Side-chain swaps in a nanobody designed against polynucleotide kinase/phosphatase

The target was polynucleotide kinase/phosphatase, a nucleic acid end-repair enzyme, and the sequence used may represent one domain of it. The site lay mostly on loops, with helical and strand residues alongside. Every structure and binding effect described here was predicted by computation rather than measured.

Target sequence: MSKILFLDLDGTVRKSKSGATFINDPYDQELIVGVEDAIARYHDYKIIGVTNQGGIIAGYKSLENCFEEQRQTLKLLPQMSLLLFCTDNGNTMFRLSQQGLKMHGMPIMTNRSNHFGNFRKPNPGMIVFGLLYSREKLEEVLMVGDRTEDQQAANNANIPFMWAEEWRNGK

Starting nanobody: QVQLQESGGGLVQPGGSLRLSCAASGTTYGIKFMGWYRQAPGKERELVASIIGDYLIQYAESVEGRFTISRDNVKNTLYLQMNSLKPEDTAMYYCRDRRRRSWGQGTQVTVSS

In silico complex, binder last:
């Protein structure tokens, strides 16, 4: 049996050190106040990051910088066992862990239904992947995020959602 | 607030079958994250079967291959088909809405020669 906490990244667990709206330099990131305490309250949860990385398609960020940015996030949050991110319109997802980086295409979205959509939030594909990848029987689950697409992704995956501000403040 | 009402329990011989139902009311958009639990005398309540949306179904090892969870979204009703019943399946069976963390009242299943 497993407990799983899905966390959005930007505006939920991390922000730029410089005050920039977006993290473009992989090292220009820090944890938001309250995140360390919130992680401690969820110490018995497997923690999985889920983030849209749309800057790559838009040409604002190289793929290499995106990978390094996510590696730096895992250094800041060693409790995060898995980080899932989508770099395109939803056909491709990357999975990053202590074991390295792996790419996945759409064929992993499957079984009984086609309604769960692609990897890019508000579609539930990254969340569904995280649940199926665990292979453990699910005891508890929560998605935390700061944007409407995070809430919609959780709703489309049929799991509970909490706003990041509430989560950081001890909910 | 969701209300859950289980039915379909009873007394059955080993090798027999029962179909449990859980009717849900007071919910918007249905019953998408649901589970069947059971509690035998002197034991903790355990998850027997779980369904999340249309993409994830899970069973306790002790019932895999014998029990089938399903859902009718039109009737807002969760089902548990229990085949090849054994004495160790004797328990109070509970339906749970796992998203809202609500419990039903339970229905007794007794498997006895």
């Amino acid at each position: 049996m497993s407990k799983i906490l899905f966390l959005d990244l930007d505006g939920t667990v991390r922000k730029s050190k410089s005050g920039a709206t977006f993290i473009n330099d992989p090292y220009d990131q820090e944890l938001i106040v309250g995140v360390e305490d919130a992680i401690a309250r969820y110490h018995d949860y497997k923690i999985i990051g889920v983030t849209n990385q749309g800057g790559i398609i838009a040409g604002y960020k190289s793929l290499e910088n995106c990978f390094e940015e996510q590696r730096q996030t895992l250094k800041l949050l060693p409790q995060m066992s898995l980080l899932l991110f989508c770099t395109d319109n939803g056909n491709t997802m990357f999975r990053l862990s202590q074991q390295g980086l792996k790419m996945h295409g759409m064929p992993i979205m499957t079984n009984r239904s086609n309604h769960f959509g692609n990897f890019r939030k508000p579609n539930p594909g990254m969340i569904v992947f995280g649940l199926l990848y665990s292979r453990e029987k699910l005891e508890e689950v929560l998605m935390v995020g700061d944007r409407t697409e995070d809430q919609q992704a959780a709703n489309n995956a049929n799991i509970p959602f909490m706003w990041a501000e509430e989560w950081r403040n001890g909910k | 607030q969701v209300q859950l009402q289980e039915s379909g329990g009873g007394l059955v011989q080993p090798g027999g079958s029962l179909r449990l139902s859980c009717a849900a009311s007071g919910t918007t958009y249905g019953i998408k994250f649901m589970g069947w639990y059971r509690q035998a005398p002197g034991k903790e309540r355990e998850l027997v079967a779980s369904i999340i949306g249309d993409y994830l179904i899970q069973y306790a090892e002790s019932v895999e291959g014998r029990f089938t969870i399903s859902r009718d979204n039109v009737k807002n009703t969760l089902y548990l088909q229990m085949n090849s019943l054994k004495p160790e399946d004797t328990a109070m069976y509970y339906c749970r809405d796992r998203r809202r963390r609500s419990w039903g009242q339970g229905t007794q299943v007794t498997v006895s020669s």

Residues were numbered sequentially along each chain, not by an antibody scheme. At the start, the binder's K32 in CDR1 packed on target N158, and its F33 on target V141 and P160. In CDR2, Y55 lay against target F116, V128, L131 and A157 and hydrogen-bonded to the A157 backbone, while Q58 bonded to the backbone of target E136 and L138. In CDR3, R98 bonded to the backbone of target L138 and E139, and R99 to target N155. Framework L47 rested on target M1. Each step swapped binder residues in the best design so far, called the baseline.

The first step made the CDR2 swap D54->E, and the variant was predicted to lose affinity. D54 had only grazed target R112, and the variant could not be placed with confidence. Glutamate keeps the charge and adds a methylene, so length may have mattered, but so faint a contact did not explain the loss. The swap was dropped.

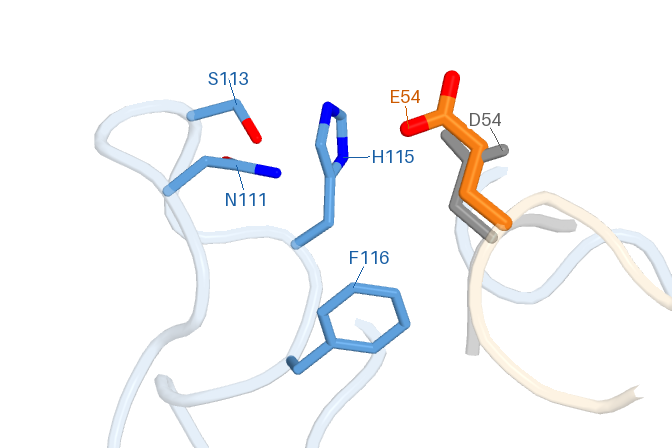
D54->E near target S113, H115 and F116, with the old side chain gray, the new one orange and target residues blue. In every panel, a dashed line is a polar contact in that particular model; the text counts only contacts that most of the models share.

The second step combined Y55->W and L56->P in CDR2 with R96->V in CDR3, which appeared to compromise modelled binding severely. Y55 had filled a hydrophobic patch, whereas L56 only brushed target L131 and L132, and R96 target E140. No reliable pose emerged. Tryptophan is bulkier than tyrosine and lacks its hydroxyl, proline constrains the backbone, and valine removes a charge near an acidic residue. Any of these could have contributed, and none was kept.

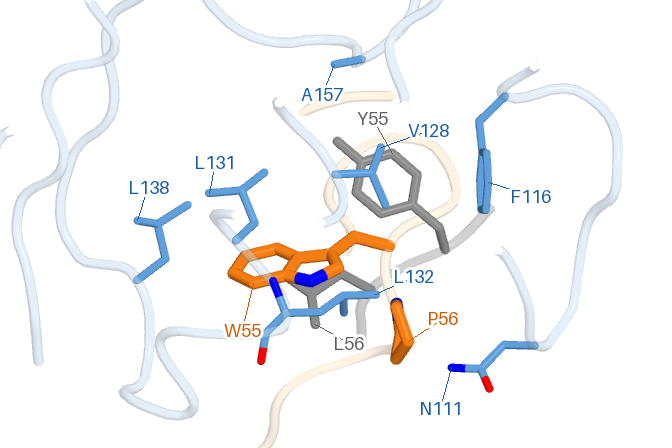
Y55->W and L56->P, overlaid on the earlier pose near target F116, V128, L131 and A157.

As a result of Y55->L and L56->P in the third step, much predicted affinity was lost. The model gave no dependable placement. Leucine is hydrophobic but offers neither a flat ring nor a side-chain hydrogen bond to target A157. Because the proline was present again, the two effects could not be separated, and the starting design remained the baseline.

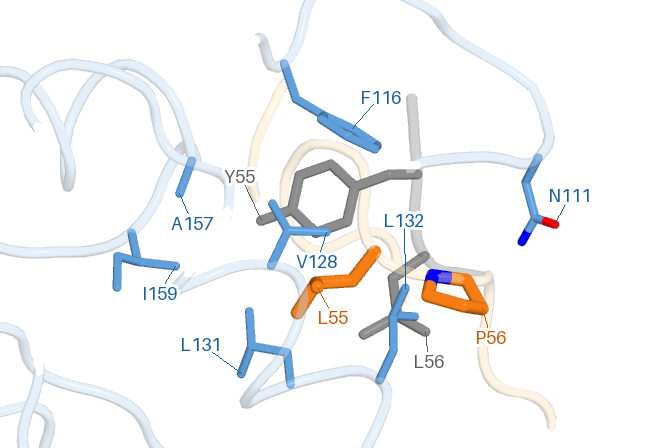
Y55->L and L56->P, overlaid on the earlier pose near target V128, L131, L132 and A157.

The fourth step paired G53->A in CDR2 with R99->K in CDR3, and this variant was expected to gain affinity. K99 kept the hydrogen bond to target N155 and added packing on I159. A53 lightly touched target H115 as well as N158, and the backbone of binder Y59 gained a bond to target K137. Alanine may have steadied the loop, or lysine may have fitted better here, but neither was tested alone. Both entered the baseline.

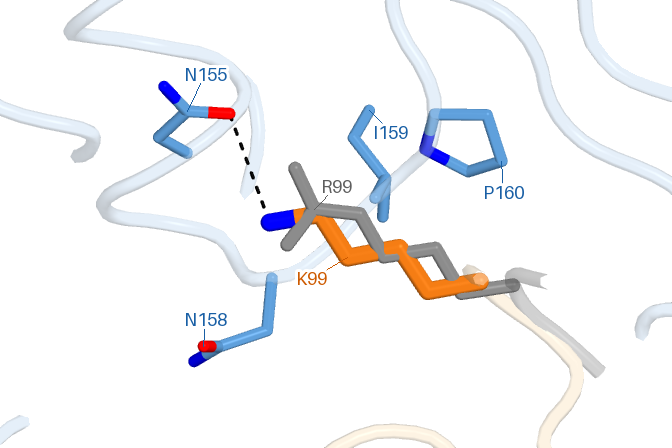
R99->K beside target N155, N158, I159 and P160.

In the fifth step, F33->Y in CDR1 and Y59->E in CDR2 appeared to weaken computed binding. F33 had packed on target V141 and P160, and Y59 had bonded to K137 through its backbone. The variant's pose was uncertain. Since tyrosine retains the ring and glutamate the backbone, the old contacts offered no clear explanation. The baseline was unchanged.

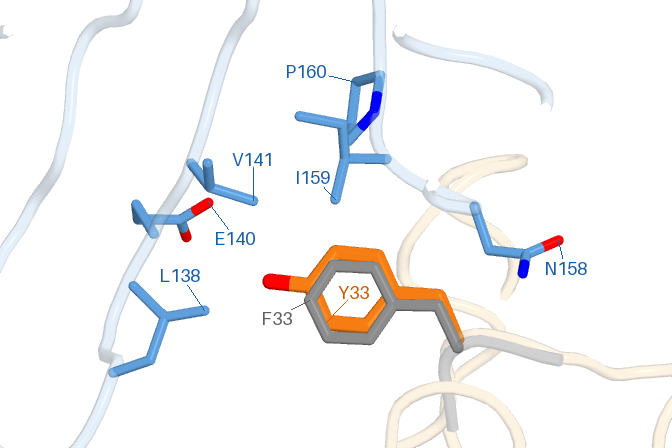
F33->Y beside target V141, I159 and P160.

With Y55->K alone in the sixth step, predicted affinity fell sharply. The tyrosine had packed on target V128, L131 and A157 and bonded to the A157 backbone, and the lysine variant found no convincing pose. A flexible, charged side chain probably made a poor substitute for a ring on this nonpolar surface. The swap was discarded.

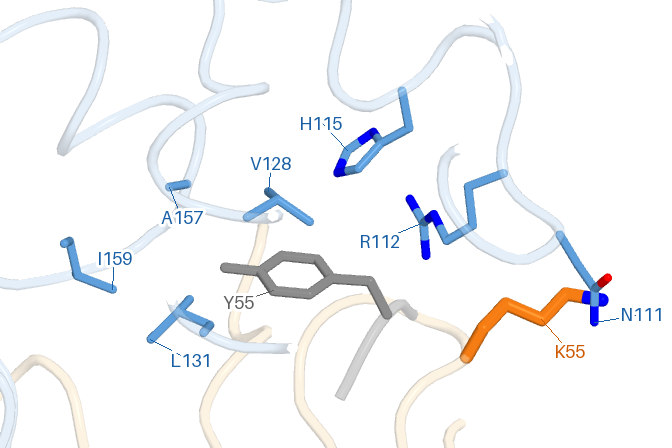
Y55->K near target V128, L131 and A157.

The seventh step introduced K32->I and K99->A, and the variant was predicted to lose a great deal of affinity. K32 had rested on target N158, while K99 had bonded to N155 and packed on I159. No trustworthy complex was obtained. Alanine is too short to supply the contacts of K99, and isoleucine has no polar group to offer an asparagine. Either could have been costly, and both were rejected.

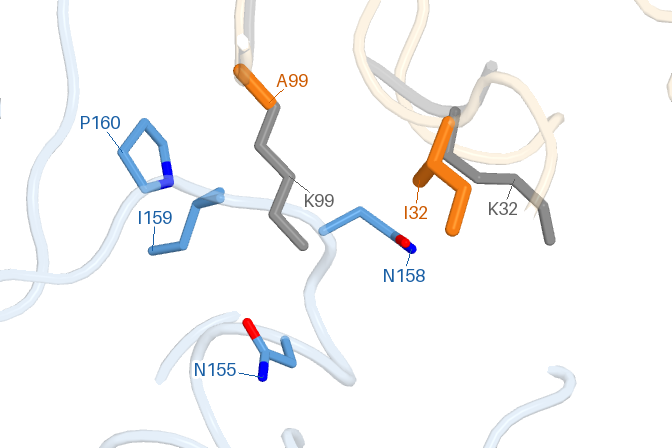
K32->I and K99->A, overlaid on the earlier pose near target N155, N158 and I159.

In the eighth step, Y55->N and L56->S appeared to impair modelled binding badly. Small polar residues replaced the ring and the leucine that had faced target V128, L131 and L132, and the binder could not be positioned reliably. Asparagine can donate a hydrogen bond but probably covered too little of the hydrophobic patch. The serine's share was unknown, and the baseline stood.

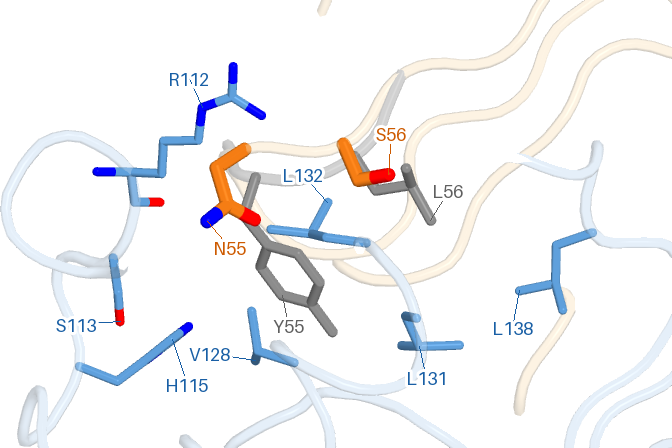
Y55->N and L56->S, overlaid on the earlier pose near target V128, L131 and L132.

The ninth step brought together F33->Y, Y59->E and the CDR3 swap R98->M, and predicted affinity was gained. Y33 packed on target I159 in addition to V141 and P160, and E59 kept the backbone bond to K137. M98 gave up the arginine's backbone bonds and only skimmed target E139 and P160. The binder's framework E64 formed a salt bridge with target K137, while binder Q58 lost its bond to E136.

This variant differed from that of the fifth step only by R98->M, so the methionine made the difference in this background. Its own contacts were too faint to show why, although removing the arginine may have let the neighboring residues settle differently. All three swaps were carried forward.

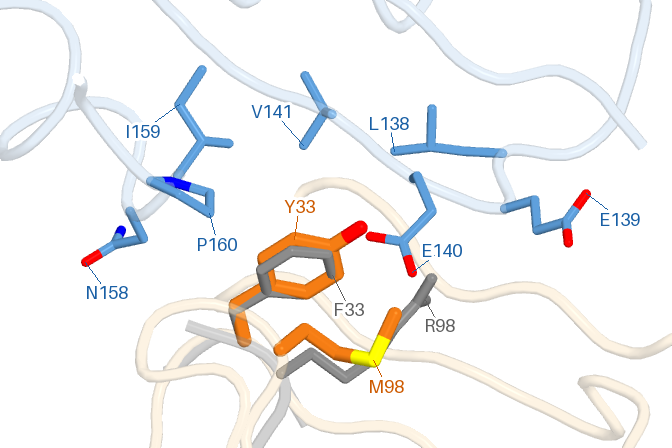
F33->Y and R98->M beside target E139, V141, I159 and P160.

The tenth step made the CDR3 swap R101->S, and the variant was expected to bind far more weakly. R101 had made only glancing contact with target E140, V141, L142 and P160, yet the variant had no credible pose. These contacts did not account for so large an effect. The arginine stayed.

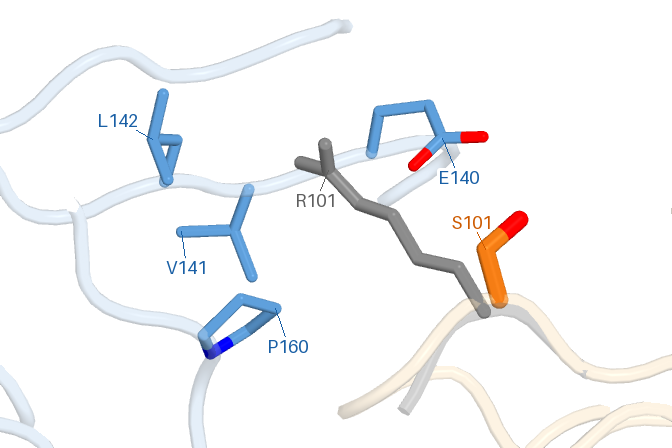
R101->S, overlaid on the earlier pose near target E140, V141, L142 and P160.

In the eleventh step, Y55->F and E59->Q appeared to reduce computed binding greatly. Y55 had packed on target F116, V128 and L131 and bonded to the A157 backbone, and the variant's placement was unresolved. Phenylalanine keeps the ring but lacks the hydroxyl, which suggested that the hydrogen bond mattered. However, E59->Q also removed a negative charge near target K137, so the cause was not isolated. Neither swap was retained.

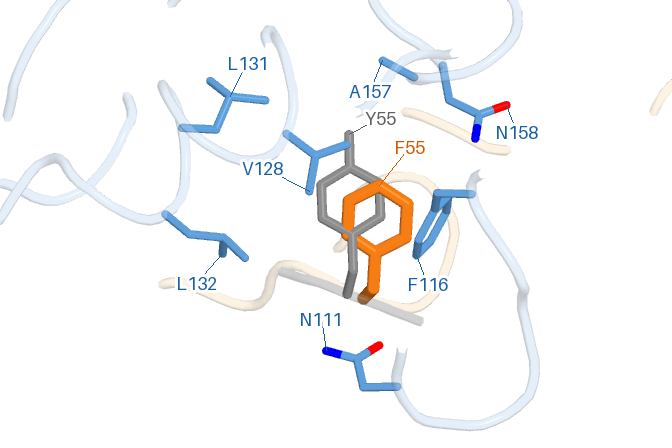
Y55->F, overlaid on the earlier pose near target F116, V128, L131 and A157.

As a result of R101->A in the twelfth step, predicted affinity dropped steeply. As with serine, no firm pose was found, and the arginine's marginal contacts around target V141 and P160 gave little explanation. An effect on the shape of CDR3 was possible. The baseline again held.

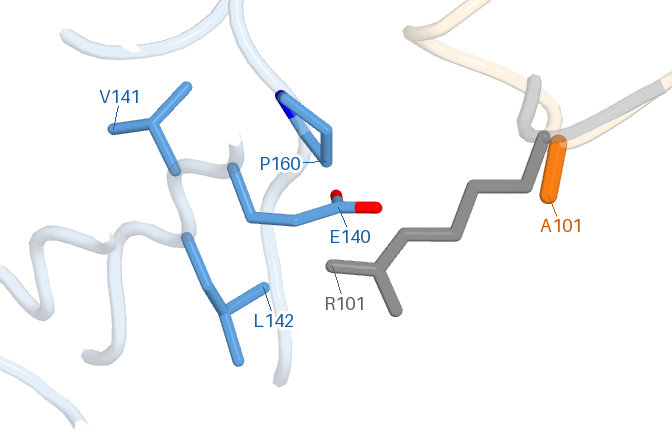
R101->A, overlaid on the earlier pose near target E140, V141, L142 and P160.

The thirteenth step made the single swap K32->T, and the variant was predicted to gain affinity. Lysine had only packed on target N158, whereas threonine both packed on it and hydrogen-bonded to it. Binder D54 also gained a bond to target H115. A short side chain bearing a hydroxyl seemed well matched to the asparagine, offering a polar partner that the isoleucine tried earlier could not. T32 joined the baseline.

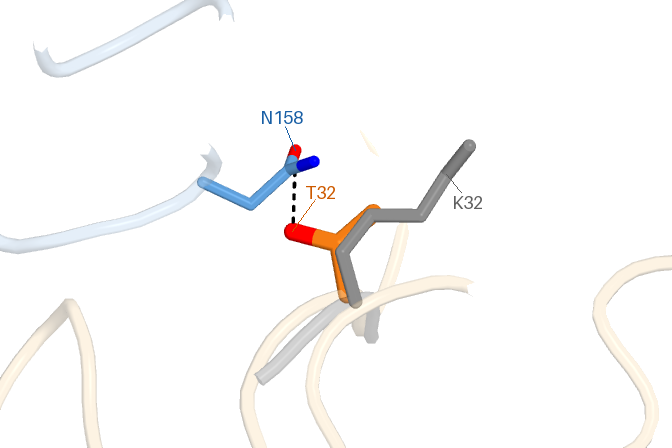
K32->T beside target N158.

In the fourteenth step, Y29->E in CDR1 together with K99->R and R101->G appeared to boost modelled binding. The restored R99 kept the bond to target N155 and packed on N158 as well as I159. Position 29 had no steady target contact before or after, G101 had none either, and the bond from binder D54 to target H115 disappeared. No single swap could be credited. The result did show that R101 was dispensable in this setting, perhaps because glycine permits backbone shapes that serine and alanine disfavor. All three swaps were kept.

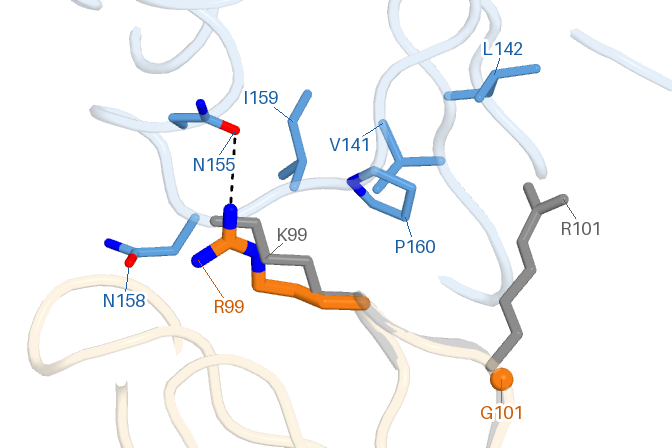
K99->R and R101->G near target V141, N155, N158, I159 and P160.

With Y33->A, L56->I and M98->L in the fifteenth step, a large amount of predicted affinity was lost. Y33 had packed on target V141 and P160, L56 had by then settled against target L138, and M98 lay loosely by E139 and P160. The variant could not be confidently placed. Removing the ring was the most drastic change and a plausible cause, though the other two swaps altered side-chain branching and could have contributed. None was adopted.

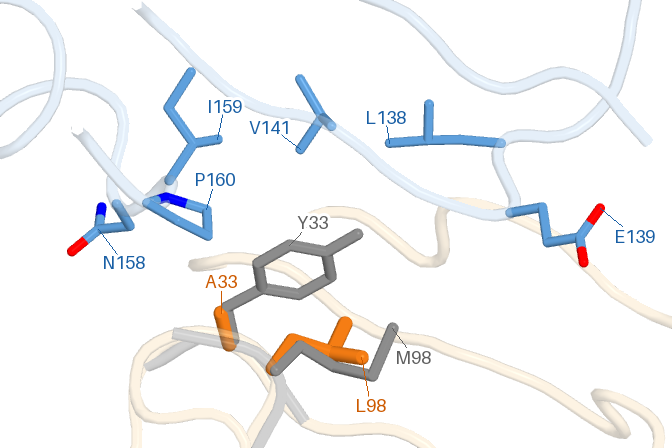
Y33->A and M98->L, overlaid on the earlier pose near target E139, V141 and P160.

The best design overall came from the fourteenth step. It was predicted to bind far better than the start, with a confidently modelled interface, and it carried Y29->E, K32->T, F33->Y, G53->A, Y59->E, R98->M and R101->G.

Final nanobody: QVQLQESGGGLVQPGGSLRLSCAASGTTEGITYMGWYRQAPGKERELVASIIADYLIQEAESVEGRFTISRDNVKNTLYLQMNSLKPEDTAMYYCRDMRRGSWGQGTQVTVSS

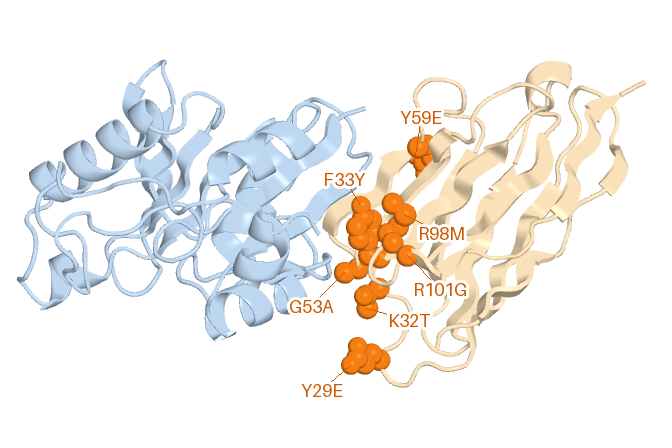
The final complex, with the target pale blue, the binder pale orange and side chains that differ from the start shown as orange spheres.

The predictions favored two aromatic anchors on the binder: tyrosine at 55, covering target F116, V128 and L131 and bonding to the A157 backbone, and a ring at 33 against target V141 and P160. They also favored threonine at 32 for target N158, and a long hydrogen-bond donor, arginine or lysine, at 99 for target N155 and I159. Around these, binder L47, I52 and L56 supplied hydrophobic packing, Q58 and the backbone of E59 bonded to the target's K137–L138 loop, and binder E64 and R96 formed salt bridges with target K137 and E140, respectively.

The predictions disfavored every variant that replaced Y55 or put alanine at 33 or 99, although most of these carried other swaps too. Glutamate at 54 and serine or alanine at 101 were each unfavorable on their own, so a lightly contacting position was not necessarily free to change. Y33 with E59 was favored only alongside M98, which argued for judging such swaps in combination.